# Mutating a nanobody against Gph2

The surface in question on the bacterial protein Gph2 is a patch of helices and neighbouring loops. Alanine, proline, valine and leucine give it a hydrophobic centre, with charged and polar side chains around the edge. All structures and binding effects described here were predicted by computer, and none was measured in a laboratory.

Target sequence: MRTLFLDLDGTLTDPAPGIAACFVHAAHVLGHGSIGLAEVRRFIGPPLREAFAEILATRDSVRIEEAVRVYRERFGTLGLFENSVYPGVPEALAQLRQAGHGLCLVTSKAAVYAERIIDHFGLRSHVPRVYGAELSGERSTKAELIAHALERESLTPADACMIGDREHDVLGAKAHGLVAIGVTWGYGSRAELETAGADRIVDTLEELVLAVRALRETRGRAAR

Starting nanobody: QVQLVESGGGSVQAGGSLRLSCAASGTTYGIFNMGWFRQAPGKEREGVAALHAVSLRTYYADSVKGRFTVSLDNAKNTVYLQMNSLKPEDTALYYCAASEIPVGGGFSERDANYWGQGTQVTVSA

Folding the sequences together gives this model.
Amino acid sequence: MRTLFLDLDGTLTDPAPGIAACFVHAAHVLGHGSIGLAEVRRFIGPPLREAFAEILATRDSVRIEEAVRVYRERFGTLGLFENSVYPGVPEALAQLRQAGHGLCLVTSKAAVYAERIIDHFGLRSHVPRVYGAELSGERSTKAELIAHALERESLTPADACMIGDREHDVLGAKAHGLVAIGVTWGYGSRAELETAGADRIVDTLEELVLAVRALRETRGRAAR
Amino acid sequence: QVQLVESGGGSVQAGGSLRLSCAASGTTYGIFNMGWFRQAPGKEREGVAALHAVSLRTYYADSVKGRFTVSLDNAKNTVYLQMNSLKPEDTALYYCAASEIPVGGGFSERDANYWGQGTQVTVSA
Repeated sequence: MRTLFLDLDGTLTDPAPGIAACFVHAAHVLGHGSIGLAEVRRFIGPPLREAFAEILATRDSVRIEEAVRVYRERFGTLGLFENSVYPGVPEALAQLRQAGHGLCLVTSKAAVYAERIIDHFGLRSHVPRVYGAELSGERSTKAELIAHALERESLTPADACMIGDREHDVLGAKAHGLVAIGVTWGYGSRAELETAGADRIVDTLEELVLAVRALRETRGRAAR
Repeated sequence: QVQLVESGGGSVQAGGSLRLSCAASGTTYGIFNMGWFRQAPGKEREGVAALHAVSLRTYYADSVKGRFTVSLDNAKNTVYLQMNSLKPEDTALYYCAASEIPVGGGFSERDANYWGQGTQVTVSA
């Protein structure tokens, strides 16, 4: 494994304050009543339009786009920075780079926002390339984003590993035959990661670094 | 309007334990942050422990790390402070604080919109 594909939300950064506030804001503005803060957790990670399709119980693209617009009015100014880096992330990224891995962000978040977040937290030097959704909603599933990243990086599935906290990270990776490492410090449960078929599940950033090393050694010896 | 009701204060010998609770009610937008602050006689109020209601991340003052634990019951909008290995220096008026406006990191006094009346904790030598 030469290159690591990293999720952003729930993997490198904890976006919950901003995302939750923006969902609550959108629900309030649209007259849908309150969204429970515990309930919001399951919408951290999936594409935004899919979240609103479920929240609004609709497939009406006009209604979904209105919700996205209202969400983004707050997100682009306040929510983006109501965020934090998980402790130890910069150090872990540095260790992975020093081991010779390329690092790319592969996120369902719109690329323009993911770029701003990476720059805001000073993570760009570790993770120079960002593969995120278009604002239009194009390329928003993890499988689509992984396909795009593989193409742009000129990688085969054997050359890359997906690292994320949610089942869609694992499922998207497995759809392309990538190794998938699930992390438990984000918003997915261990059970959802297991059911999705993660090749490894780790509880700490130290364990992540060790798991990547172990998988590289095994696959490097076998694959050449 | 958000109201915070504290309970659990009292007197204890050094080395003892107390558990504080703070129930929030009256929120329109949800309580994003809840935490505990304390003010000893003649001192400025300081943050003790806090958490975020969605991320469940916790923050502690260095002076209480390893001894105090903050936790949340989301269903009841209630935050708890378990205080173990209490020291005379922990003697203070303890305040619950909350915000309907999230912050991306720790929860400071400036971030708090709502305050409880305070509950006294006294630790004898």

Numbering runs sequentially along each chain and follows no antibody scheme. Each variant was compared with the parent sequence, meaning the best design up to that point.

## R57->A

In the binder's CDR2, R57 formed a salt bridge with target D14 and a hydrogen bond to target S84. The R57->A variant was predicted to bind about as well as the parent sequence, which was retained. Alanine made no stable contact, and binder G104 also lost its backbone hydrogen bond to S84. These polar links apparently contributed little, perhaps because water competes for them.

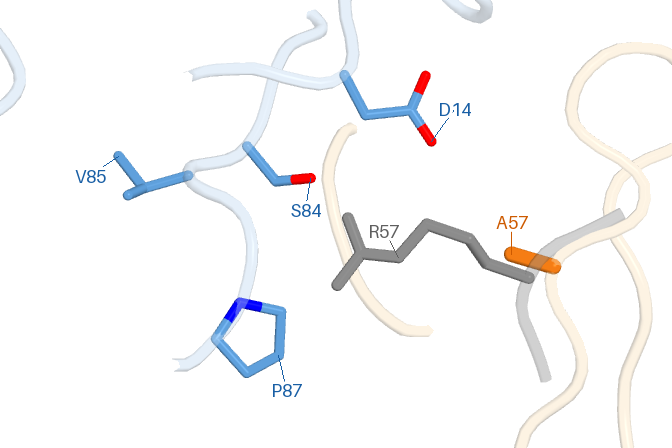
R57->A beside target D14 and S84, with the old side chain gray, the new one orange and target residues blue, as in all the close-ups. Dashes in these pictures mark polar contacts in a single prediction; the discussion ignores those that don't recur across predictions.

## V54->I

Binder V54, also in CDR2, nestled against target A16, A20 and L37, while its backbone hydrogen-bonded to target R41. With V54->I, modelled binding was far weaker, and valine stayed. No reliable bound arrangement emerged. Isoleucine is only one carbon larger, which suggests a site with little spare room.

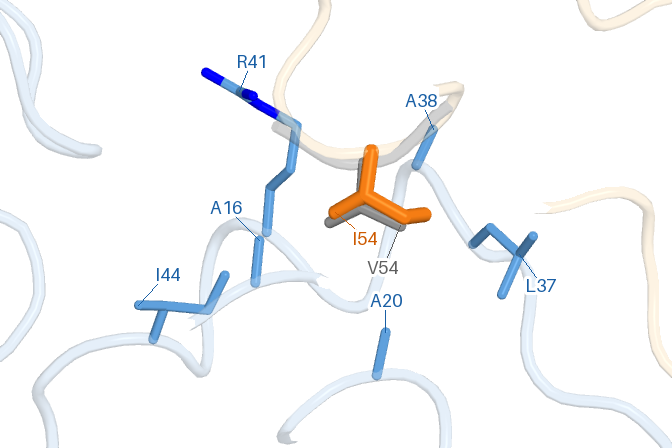
V54->I among target A16, A20, L37 and R41.

## V54->D

Next, aspartate replaced the same valine against target A16, A20 and L37. The short version for V54->D: likely much worse binding, so it was dropped. The nanobody had no convincing placement. Burying a charge among hydrocarbon side chains is probably too costly, even with target R41 nearby.

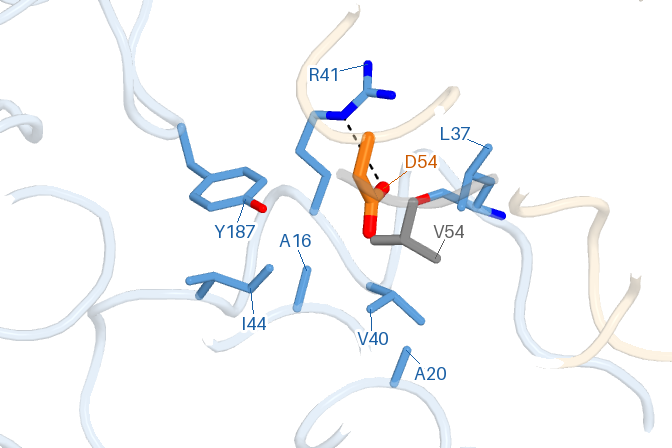
V54->D near target A16, A20, L37 and R41.

## V54->M

Methionine then took over valine's spot beside target A16, A20 and L37. The resulting binder was predicted to be far looser than the parent sequence and was discarded. Again the complex could not be modelled with confidence. Methionine is hydrophobic and flexible, but presumably too long for this space.

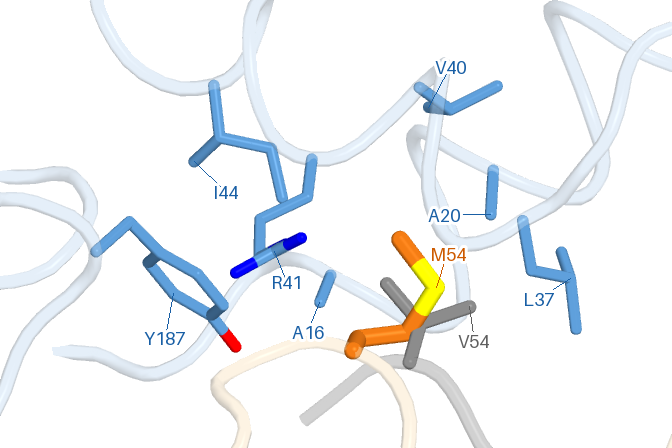
V54->M with target A16, A20, L37 and R41.

## I31->T

In CDR1, binder I31 only grazed target L37. The I31->T variant was a stronger binder in the predictions and became the parent sequence.

Threonine grazed L37 too. Elsewhere, binder V103 came to rest on target E82, while R57 eased away from D14, P102 left P17, and G104 lost its hydrogen bond to S84. A smaller, polar residue may suit this peripheral position, but the contacts do not clearly explain the gain.

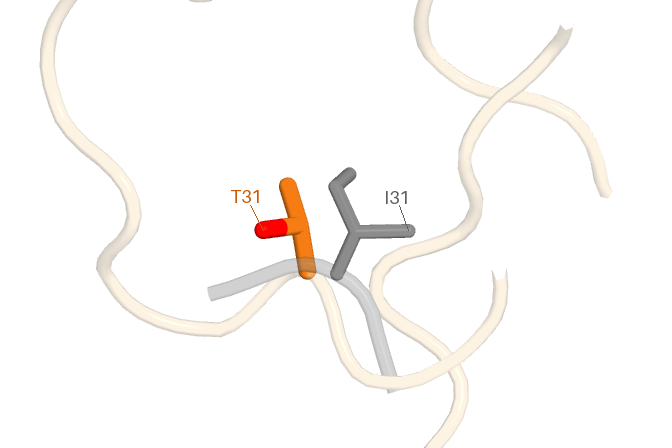
I31->T, with no target residue close enough to be drawn.

## R57->L

In the new parent sequence, binder R57 still hydrogen-bonded to target S84. With R57->L, the binder was expected to hold the target much less tightly, and arginine was kept. No trustworthy complex was found. Since alanine had been tolerated, albeit before I31->T, losing arginine is an unlikely explanation. Leucine's branched, greasy bulk may instead sit badly beside polar D14 and S84.

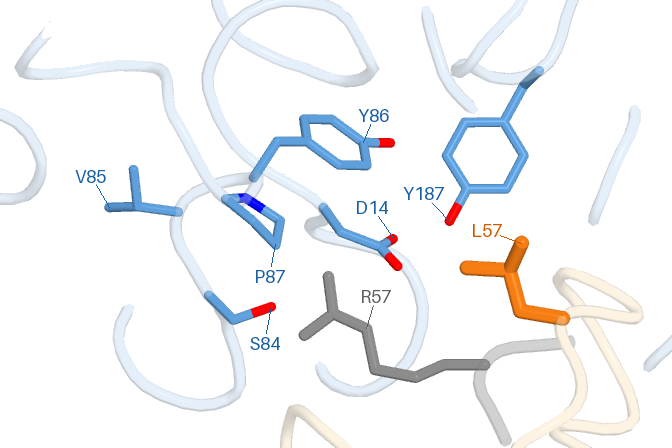
R57->L near target D14, S84 and Y187.

## L56->Y

Binder L56, in CDR2, made only glancing contact with target R41. For L56->Y, the verdict was likely better binding, and the mutation was carried forward. Tyrosine settled against R41. An aromatic ring offers a broad face to arginine's long chain and flat, charged tip, which plausibly explains the gain.

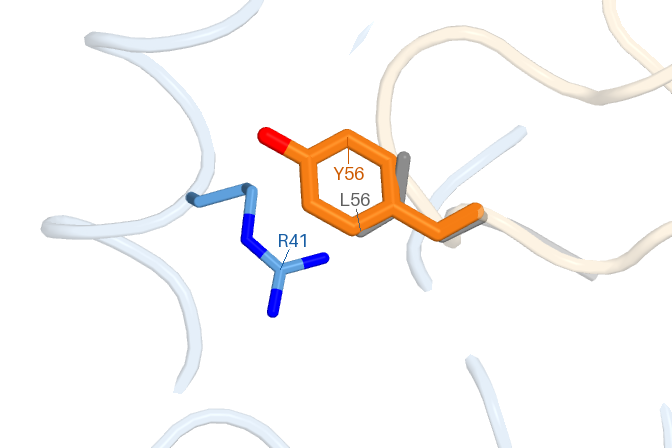
L56->Y next to target R41.

## Y29->W/P102->V

Binder Y29 in CDR1 now lay against target V24 and S34, and P102 in CDR3 against target A21 and E82. Changing both gave a binder predicted to be about as tight as the parent sequence, so the pair was not adopted.

Tryptophan kept tyrosine's partners and added target H28, while valine kept proline's and added target P17. Either the extra contact was worth little or the two mutations offset each other.

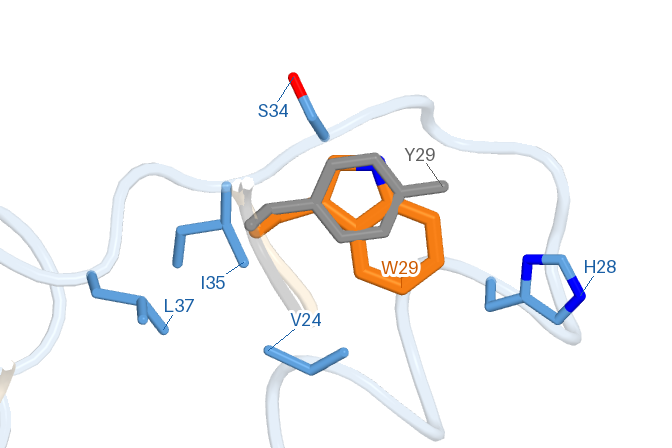
The Y29->W half of the pair, with target V24, H28, S34 and L37.

## N33->F

Binder N33, in CDR1, had no consistent contact with the target. The N33->F variant was computed to be a far weaker binder and was rejected. Phenylalanine found no partner either, and the nanobody shifted on the target. The large ring may have disturbed the loops that present the contacting residues.

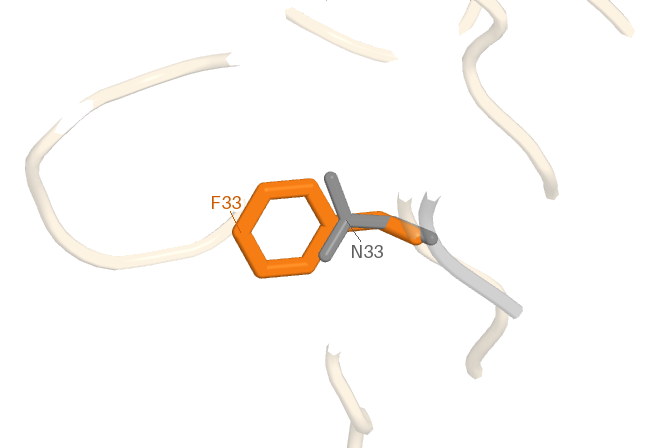
N33->F, with no target residue within drawing range.

## V54->D with T31 and Y56

Aspartate was tried again in the updated parent sequence, where V54 still met target A16, A20 and L37 and bonded to R41 through its backbone. With V54->D, predicted binding dropped sharply, and valine remained. No dependable binding mode appeared, consistent with a hydrophobic site that excludes charge in either background.

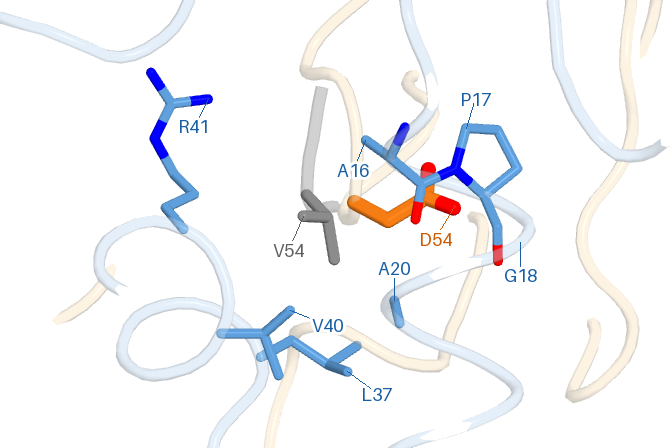
V54->D laid onto the earlier design's pose, near target A16, A20, L37 and R41.

## A53->R/P102->V

Binder A53, in CDR2, touched target L37, while P102 rested on target A21 and E82. In short, A53->R/P102->V meant likely better binding, and both mutations entered the parent sequence.

Arginine stayed against L37, presumably through the hydrocarbon part of its side chain. Valine again added P17 to proline's contacts, covering more of the hydrophobic centre. Neither mutation was tested alone, so the credit belongs to the pair.

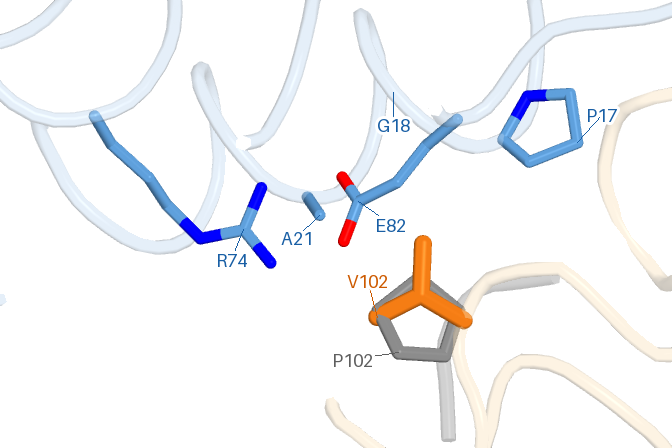
The P102->V half of the pair, with target P17, A21 and E82.

## G30->L

Binder G30, in CDR1, made no lasting contact with the target. Replacing it with leucine gave a binder modelled as roughly equal to the parent sequence, so glycine stayed. Leucine merely brushed target V24, probably burying too little surface to matter.

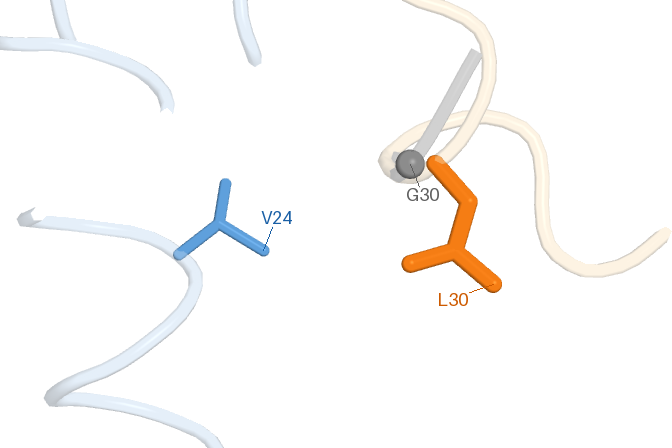
G30->L beside target V24.

## Y29->W

Tryptophan was now introduced alone at Y29, which still leaned on target V24 and S34. The Y29->W variant was predicted to bind far more weakly and was set aside. Its position on the target became uncertain.

This sequence differed from the earlier, neutral Y29->W/P102->V variant only in carrying R53. The larger ring and that arginine may be hard to accommodate together, though no contacts confirm it.

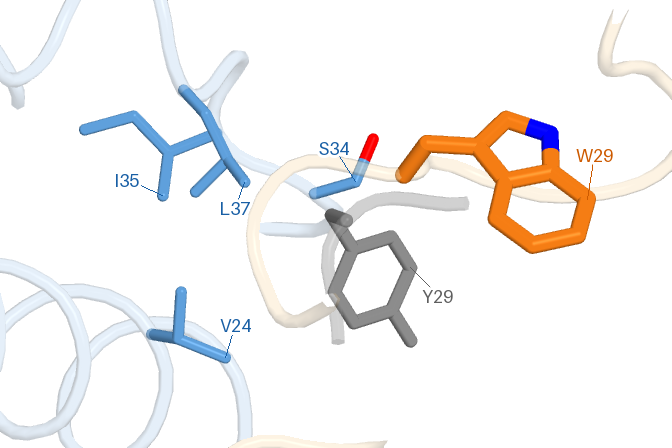
Y29->W laid onto the earlier design's pose, near target V24, S34 and L37.

## R57->K

Lysine replaced binder R57, the hydrogen-bond partner of target S84. With R57->K, the modelled binder held on about as tightly, and the parent sequence was unchanged. Lysine formed no persistent contact. As with alanine, the hydrogen bond seemed dispensable, and a flexible, charged side chain can simply face the water.

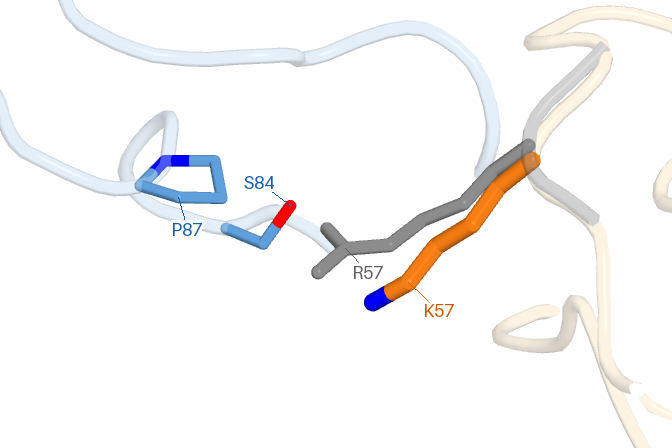
R57->K near target S84 and P87.

## Y56->A

This mutation removed the binder's Y56 ring from against target R41. The outlook for Y56->A was likely much worse binding, so tyrosine was retained. Alanine scarcely reached R41. Binder Y29 also lost target S34, and framework residue N74 lost target A38. The ring may therefore help seat the whole nanobody.

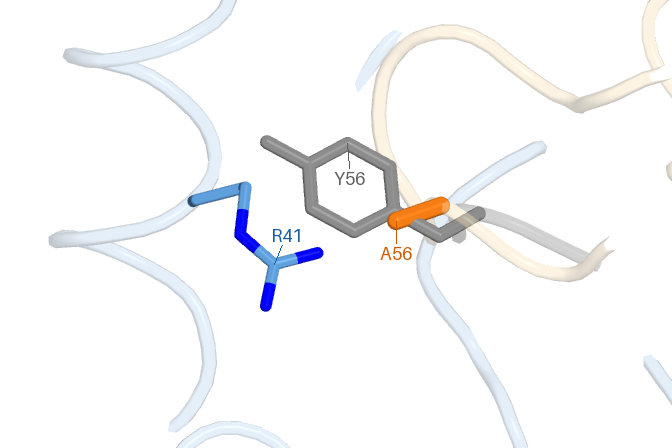
Y56->A opposite target R41.

## Y29->W/F107->L

Binder Y29 sat against target V24 and S34, whereas F107 in CDR3 had no regular target contact. Mutating both produced a far looser binder in the predictions, and neither change was kept. No credible complex emerged. Y29->W alone had already caused a large drop in this background, so leucine offered no evident rescue, and its own effect is unknown.

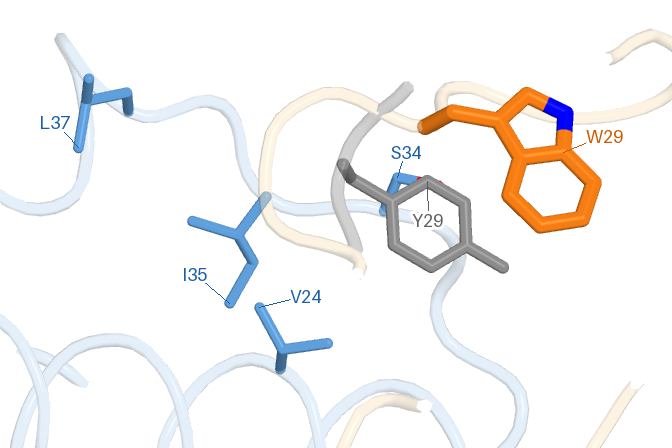
The Y29->W half of the pair, with target V24, S34 and L37.

## The resulting nanobody

The best design carried I31->T/A53->R/L56->Y/P102->V. It was predicted to bind far better than the starting nanobody, with a confidently modelled interface.

Final sequence: QVQLVESGGGSVQAGGSLRLSCAASGTTYGTFNMGWFRQAPGKEREGVAALHRVSYRTYYADSVKGRFTVSLDNAKNTVYLQMNSLKPEDTALYYCAASEIVVGGGFSERDANYWGQGTQVTVSA

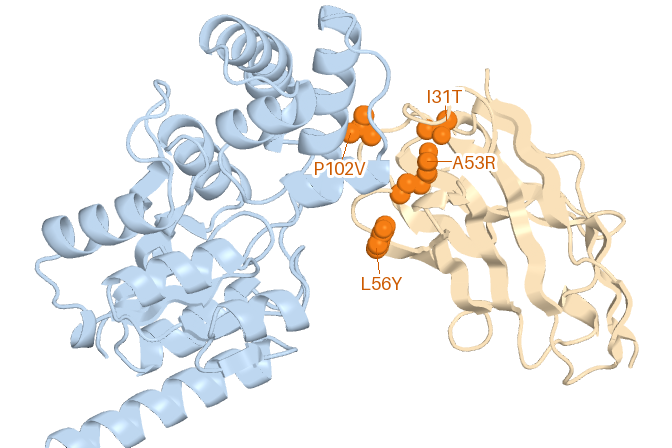
The final complex, with the target pale blue, the binder pale orange and side chains that differ from the start as orange spheres.

## What Gph2 wants from a binder

The predictions favor close hydrophobic packing over target A16, P17, A20, A21, V24 and L37. Binder position 54 suited a compact valine, with its backbone bonded to target R41, and accepted neither extra size nor negative charge. Binder F32 and H52 covered more of this patch, though neither was varied.

Around that centre, the models favor an aromatic tyrosine at binder position 56 against target R41, a small polar threonine at 31, and R53 together with V102, which contacted target L37 and the P17, A21 and E82 cluster respectively. Tyrosine was the safer ring at 29, particularly alongside R53.

Binder position 57 tolerated arginine, lysine or alanine, so its polar bonds appear optional. The predictions argue against leucine there, and against a bulky ring at 33, even though that position lay off the contact surface.